Substitutions in a nanobody against a Siphonobacter DUF2383 protein

The target is a DUF2383 domain-containing protein from Siphonobacter: MATEMENLIDQLDLLVKINIDRTNGYTVAARDVEDPQLKVLFEKLGKESEDFAEDLGEVLKKYKQTPPETGTTAARFHQFWIDIKEKLLGKDRDAILSSCEAGDETALATYTEALAHDKIQTLPGLQVLLEGQQTIIAQDLLLIQSLRKEEKNISQA

The starting nanobody, numbered sequentially along its chain, is: EVQLVESGGGVVQPGGSLRLSCAASGFPVSERVMYWYRQAAGIERELIASIQRSGRTMYVDSVKGRFTISRDNSENTMYLQMNSLRAEDTGLYYCAAWGVSDEDIPFYWGQGTLVTVSS

Backbone model:
Amino acid sequence: MATEMENLIDQLDLLVKINIDRTNGYTVAARDVEDPQLKVLFEKLGKESEDFAEDLGEVLKKYKQTPPETGTTAARFHQFWIDIKEKLLGKDRDAILSSCEAGDETALATYTEALAHDKIQTLPGLQVLLEGQQTIIAQDLLLIQSLRKEEKNISQA
Amino acid sequence: EVQLVESGGGVVQPGGSLRLSCAASGFPVSERVMYWYRQAAGIERELIASIQRSGRTMYVDSVKGRFTISRDNSENTMYLQMNSLRAEDTGLYYCAAWGVSDEDIPFYWGQGTLVTVSS
């Protein structure tokens, strides 16, 4: 049976993979999106997740774990980032933002799962790191949602 | 020994500016992720800004465009430039640092500096 610490380490491994997926998705979106303001935003969000994956990787190294170098293989966590290339070809701004929204929601849920481990209570430095990363992604999600609302309001005016 | 000391708080009118300082000792400010938090009365401490080891900065929506986090490696100090201050910015401001050592995953807090925005 896995220990509480081993289960938390598995969850941190998943968080690294989720951030790699987010990095890759936003990097592709930033490269190919036509809206220059979205390009700047997506570049920032991709680099943000790259930093998060690096910090989580340092935690894994402390526990003698090799950090993942690739994203998730589980369909439930990464499908919306894989599909973003196809939505860029369609040039549908709201479809692209919808994929970003779904990806950010999945990332936030994964942080919530990690923070729910009882072992976290004995690791306040890790707890604050995860809460900080989650807070920043939550603000990103609110911005993505706000951009989708502005798109719909302009279309209906 | 790691220490973080905040300074620069005070009383300011709405629309005013302040610059907070976080003097660090025991580590170079460039080697850790550093944060600004604030705590209003009766509310839990909240993250408002961070600067990553890479130098990339991150902000929550409520301060974006008004606050700027920076660091000066020669003074070993992190700063928070606060412009266009509002009454809701009133609170105790803390700096914090995160890093990994051989023994634990340390997270360090300063003692806080008070900012009051009132007319």
């Amino acid at each position: 049976m896995a220990t509480e610490m081993e289960n938390l380490i598995d969850q941190l491994d998943l968080l690294v993979k989720i951030n790699i997926d987010r990095t890759n998705g936003y990097t592709v979106a930033a490269r190919d999106v036509e809206d220059p303001q979205l390009k700047v935003l997506f570049e920032k969000l991709g680099k943000e997740s790259e930093d998060f994956a690096e910090d989580l990787g340092e935690v894994l190294k402390k526990y003698k774990q090799t950090p993942p170098e690739t994203g998730t293989t589980a369909a439930r966590f990464h499908q919306f980032w894989i599909d973003i290339k196809e939505k860029l070809l369609g040039k549908d701004r709201d479809a692209i933002l919808s994929s970003c929204e779904a990806g950010d929601e999945t990332a936030l849920a994964t942080y919530t799962e990690a923070l729910a481990h009882d072992k976290i209570q004995t690791l306040p430095g890790l707890q604050v790191l995860l809460e900080g990363q989650q807070t920043i992604i939550a603000q990103d999600l609110l911005l993505i949602q706000s951009l989708r609302k502005e798109e719909k309001n302009i279309s209906q005016a | 020994e790691v220490q973080l000391v905040e300074s620069g708080g005070g009383v300011v009118q709405p629309g005013g500016s302040l610059r907070l300082s976080c003097a660090a000792s025991g580590f170079p400010v460039s080697e850790r992720v550093m944060y600004w938090y604030r705590q209003a009365a009766g509310i839990e401490r909240e993250l408002i800004a961070s600067i990553q080891r890479s130098g990339r900065t991150m902000y929550v929506d409520s301060v974006k465009g008004r606050f700027t986090i920076s660091r000066d490696n020669s003074e070993n100090t992190m700063y928070l430039q606060m412009n266009s201050l509002r009454a809701e910015d009133t609170g105790l401001y803390y700096c914090a640092a995160w890093g990994v050592s051989d023994e634990d995953i340390p997270f360090y807090w300063g003692q806080g500096t008070l900012v009051t925005v009132s007319s």

All structures and changes in binding described here are computed predictions, not measurements.

What happens with W98S, in the nanobody's CDR3 loop? Predicted affinity decreases sharply. The tryptophan lies against the target's D55, V59, G125 and L129, whereas the serine design cannot be placed reliably on the target. Serine is probably too small and polar to cover this largely nonpolar patch.

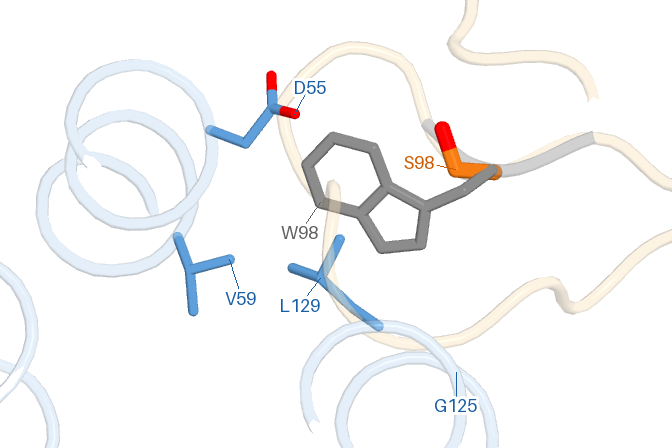
W98S laid onto the earlier pose, with the old side chain gray, the new one orange and target residues D55, V59, G125 and L129 blue. The close-ups each come from a single predicted structure, whose polar contacts are dashed; some don't hold up in repeat predictions, and the text doesn't count them.

How does F107L, further along CDR3, fare? It is predicted to be highly advantageous, and this design becomes the running best. Phenylalanine touches the target's G125 and V128, and leucine keeps only V128. In CDR2, the binder's R53 takes over polar bonding to target D51 from S54 and R56. The smaller side chain may let the whole nanobody settle differently.

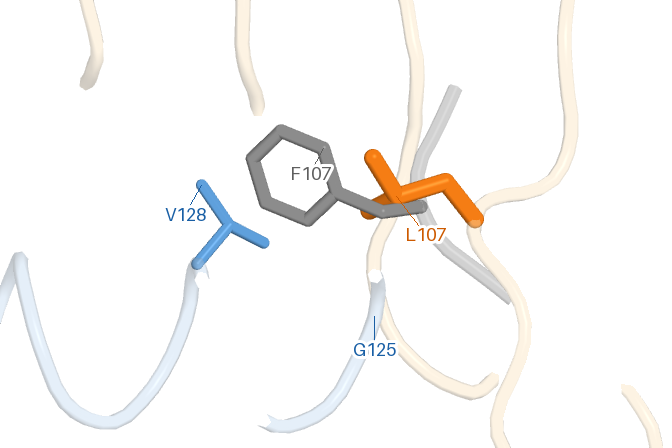
F107L beside target residues G125 and V128.

With L107 in place, what does W98Y do? The substitution is predicted to be severely damaging. Tryptophan here reaches both V59 and L129 of the target, while tyrosine rests on G125, L126 and L129 and misses V59. An aromatic ring alone seems insufficient, perhaps because it takes the larger indole to span these two helical stretches.

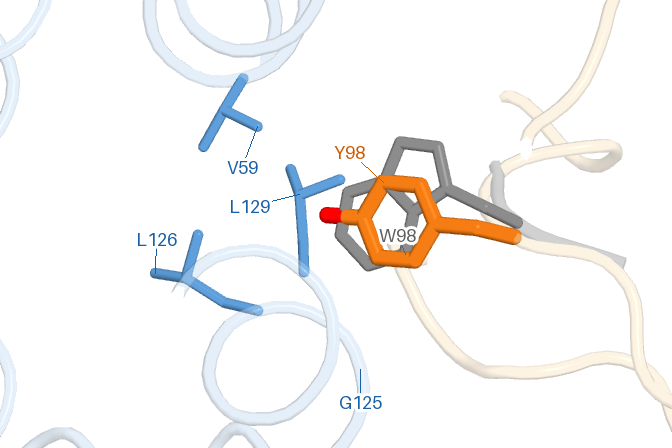
W98Y among target residues V59, G125, L126 and L129.

What comes of adding a methyl group in CDR3 with S101T? Predicted affinity increases, and T101 is carried forward. A backbone hydrogen bond to the target's K62 gives way to a glancing contact, which hardly explains the gain. The benefit may be indirect, since the binder's V100 now leans on K62 and its Q52 meets target F52.

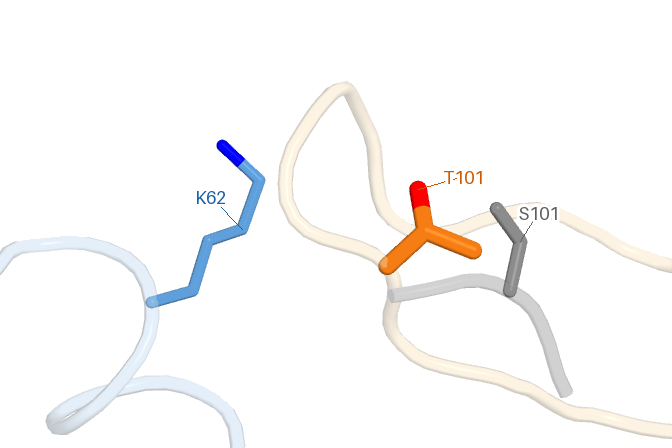
S101T next to the target's K62.

Moving to CDR2, how does R56H compare? Predicted affinity decreases steeply. In the running best, this arginine forms salt bridges with the target's E48 and D140, hydrogen bonds to Q139 and lies along I136. Histidine trades all of that for contact with target K44. Shorter and mostly uncharged, it appears poorly suited to the acidic pair.

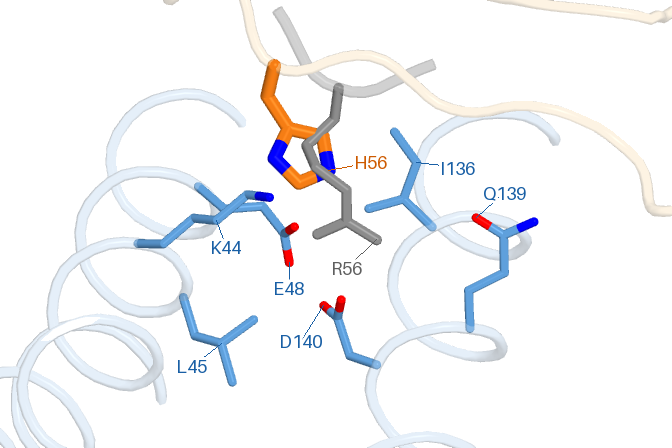
R56H with target residues K44, E48, I136, Q139 and D140.

What if CDR2 takes Q52R and R53K together? The pair is predicted to be very damaging. The binder's R53 had formed salt bridges with target D51, E54 and D55. R52 inherits these, giving up glutamine's contact with target F52, while K53 only grazes E54. The nanobody shifts, and its R56 loses target E48 and I136. Reaching the same acids from the neighboring position may pull other contacts out of register, though neither substitution can be blamed alone.

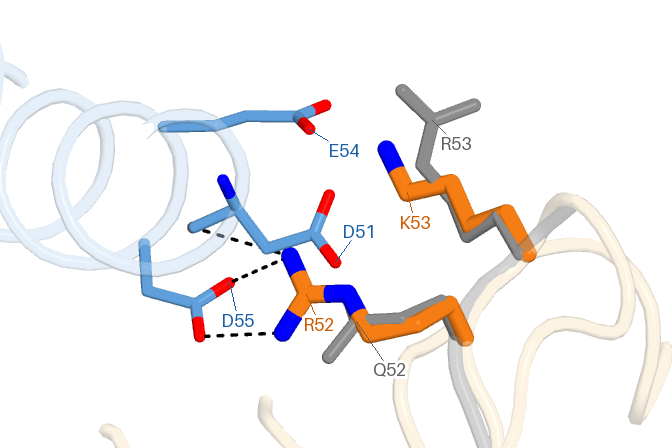
Q52R and R53K near target D51, E54 and D55, with the old binder laid onto the new pose.

Back in CDR3, what is the effect of L107M? Predicted affinity decreases, so leucine stays. The side chain's contact moves from the target's V128 to G125, and the binder's W98 loses a hydrogen bond to the G125 backbone. Both methionine and phenylalanine touch G125, which suggests that compact leucine helps by leaving that spot free.

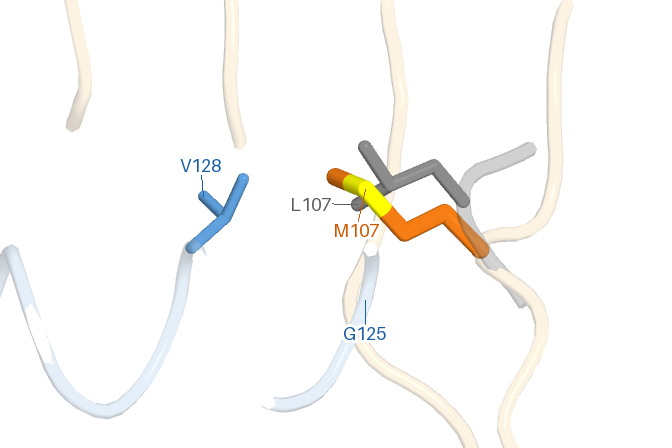
L107M beside target residues G125 and V128.

What follows when V100A and E103D shorten two CDR3 side chains? A large decrease in predicted affinity follows. Valine had rested against the target's E58 and K62, whereas alanine offers a backbone hydrogen bond to E58. Either acid at binder position 103 merely brushes K62, and W98 again loses its hydrogen bond to target G125. Lost packing is a plausible cause, but the two substitutions are not separated.

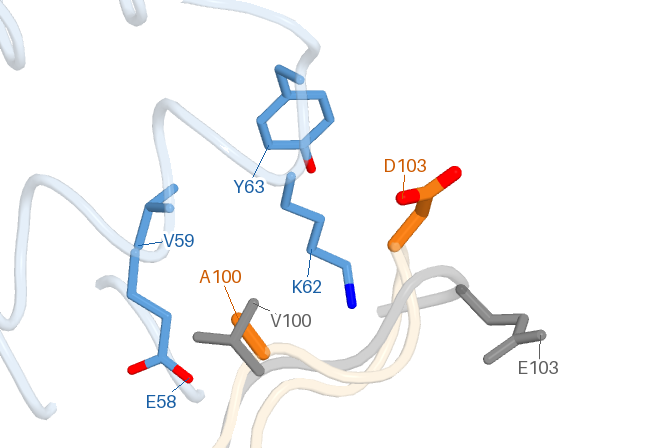
V100A and E103D with target residues E58, V59, K62 and Y63.

How about M58I in CDR2 combined with P106V in CDR3? This design is predicted to be advantageous and becomes the running best. Methionine touched the target's T135, and isoleucine covers G132, T135 and I136, so its branched shape may fit this helix face more closely. Binder position 106 has no lasting target contact before or after, but replacing proline could alter the loop, and the credit belongs to the pair.

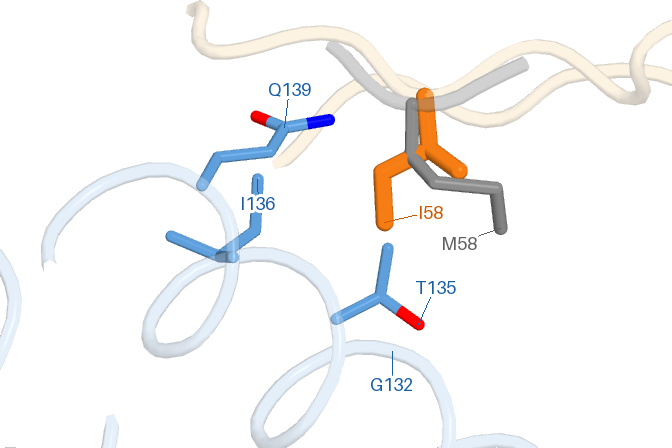
M58I against target residues G132, T135, I136 and Q139.

What does R56K do in CDR2? It is predicted to be tolerated, with no clear change, and the running best keeps arginine. Lysine preserves the salt bridges to the target's E48 and D140 and the contact with I136. The hydrogen bond to target Q139 goes, but the binder's T57 backbone supplies another. Set beside histidine, this points to a need for length and positive charge.

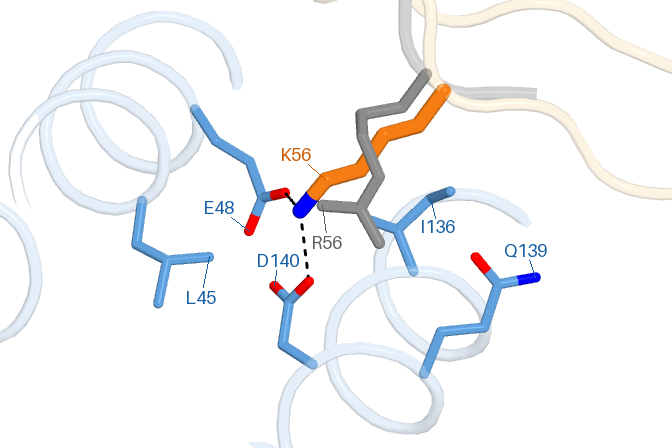
R56K with target residues E48, I136, Q139 and D140.

Does anything change when E103Y puts a ring in CDR3? Predicted affinity stays about level, and the substitution is not kept. Tyrosine, like glutamate, only skims the target's K62, so the negative charge apparently contributes little.

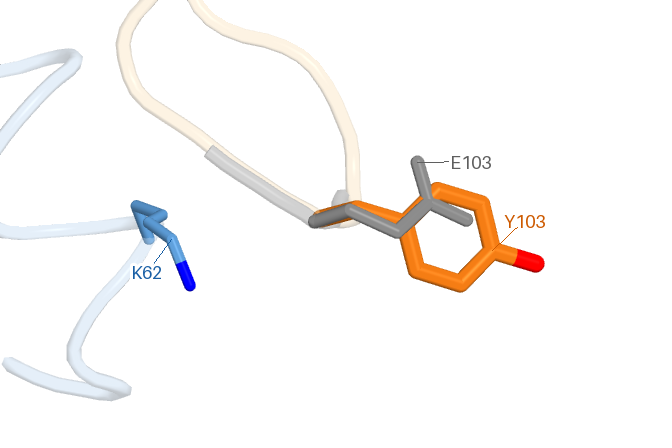
E103Y near the target's K62.

And what of a tyrosine in CDR2, through R53Y? This is predicted to be highly damaging. Arginine pairs with the target's D51, E54 and D55 and hydrogen bonds to the D51 backbone, while the tyrosine design yields no dependable binding arrangement. A neutral ring presumably cannot replace a positive charge amid clustered carboxylates.

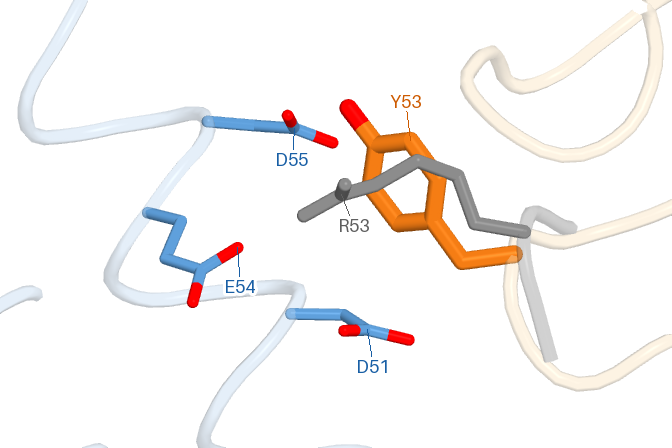
R53Y laid onto the earlier pose, with target residues D51, E54 and D55.

Where does CDR2 end up with S54R and R56L? Predicted affinity decreases greatly. Serine scarcely met the target's D51, whereas R54 forms a salt bridge with it and touches K47. L56 lies against target K44, E48 and I136, but the salt bridges to E48 and D140 and the hydrogen bond to Q139 are gone. Another charge at D51, already served by the binder's R53, probably cannot repay that loss.

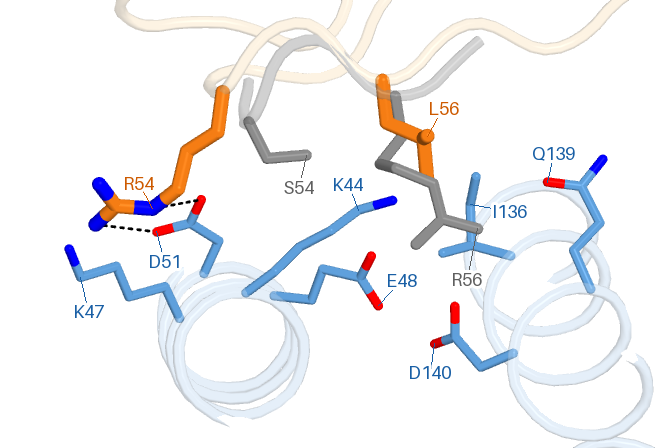
S54R and R56L with target residues K44, K47, E48, D51, I136 and D140.

What results from Y35F in CDR1 together with R53N in CDR2? The combination is predicted to be damaging. Either ring at binder position 35 sits on the target's V128, but asparagine makes only faint contact with target D51 and D55. The missing salt bridges are the likelier cause, although Y35F is not tested alone.

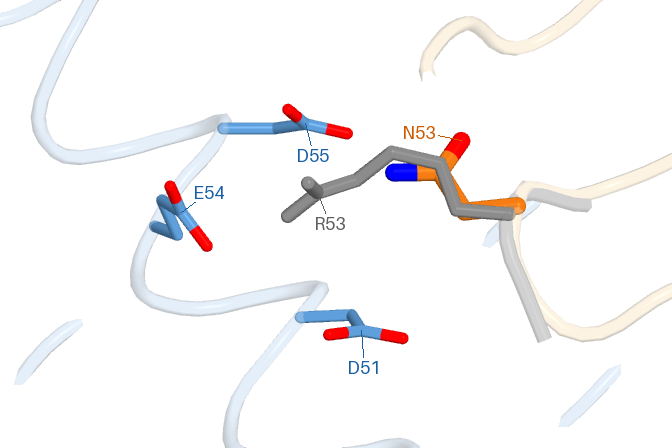
R53N facing target residues D51, E54 and D55.

How does CDR3 respond to W98L with L107F? Predicted affinity decreases. L98 touches the target's G125 and L129, giving up D55, V59 and the hydrogen bond to the G125 backbone. The restored F107 again meets target G125 and V128. Either could contribute, and since the drop is less marked than the earlier gain from F107L, effects seem to depend on the surrounding sequence.

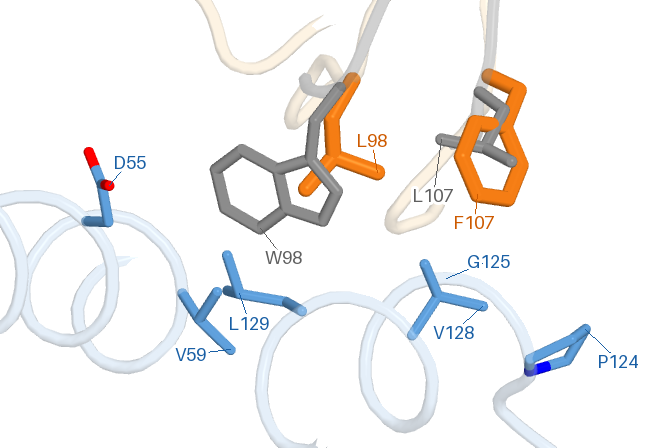
W98L and L107F with target residues D55, V59, G125, V128 and L129.

What about W98I on its own? It is predicted to be damaging. Isoleucine contacts only the target's G125, and its side chain cannot donate a hydrogen bond. The binder's V100 and I105 also lose their hold on target E58 and K62, respectively. Hydrophobicity without tryptophan's reach appears insufficient.

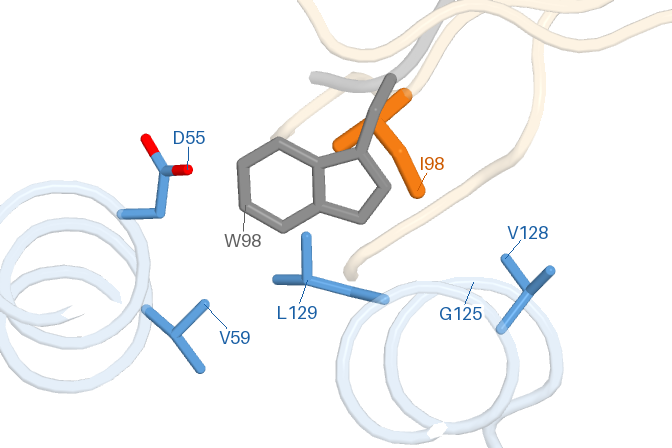
W98I among target residues D55, V59, G125, V128 and L129.

What does E103F bring to CDR3? The substitution is predicted to be tolerated, with essentially no change, so glutamate remains. Phenylalanine also comes only just within reach of the target's K62, consistent with a position at the edge of the interface.

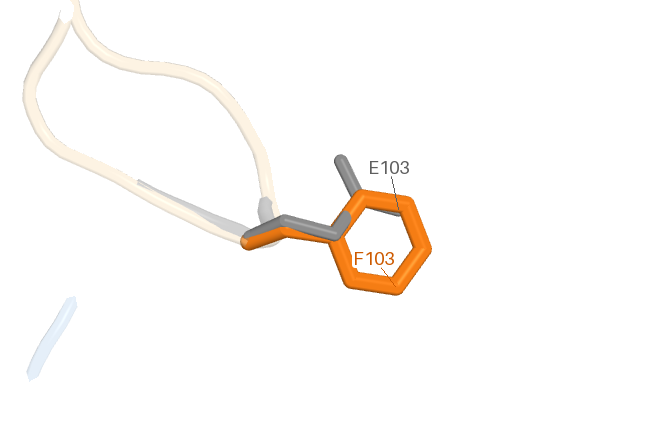
E103F, with no target residue close enough to be drawn.

The best design overall carries M58I, S101T, P106V and F107L. Its interface is modelled with confidence, and its predicted affinity is far above that of the start. Its sequence is: EVQLVESGGGVVQPGGSLRLSCAASGFPVSERVMYWYRQAAGIERELIASIQRSGRTIYVDSVKGRFTISRDNSENTMYLQMNSLRAEDTGLYYCAAWGVTDEDIVLYWGQGTLVTVSS

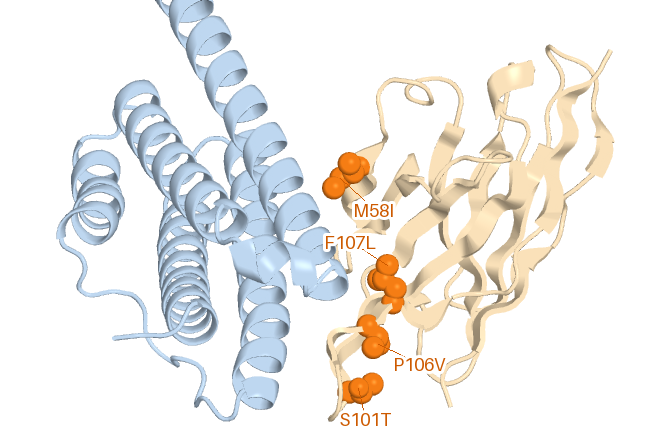
The whole final complex, with the target pale blue, the binder pale orange and side chains that differ from the start as orange spheres.

So what does this target want from a binder? The predictions favor long, positively charged side chains in CDR2 facing two acidic patches on its helices. Arginine at binder position 53 serves the target's D51, E54 and D55, and arginine or lysine at position 56 serves E48 and D140.

They also favor closely fitted nonpolar contacts. The binder's W98 spans target V59 and L129 and hydrogen bonds to the G125 backbone, while its compact L107 joins Y35 on target V128. The binder's V100 lies along target E58 and K62, and its I105 sits among V59, K62, Y63, G125 and L126. Isoleucine at 58, covering target G132, T135 and I136, is favored in company with V106, and threonine is preferred to serine at 101. Position 103 accepts glutamate or an aromatic ring about equally.

The predictions argue against removing or relocating either CDR2 charge, replacing W98 with a smaller side chain, putting phenylalanine or methionine at 107, and shortening V100 and E103 together.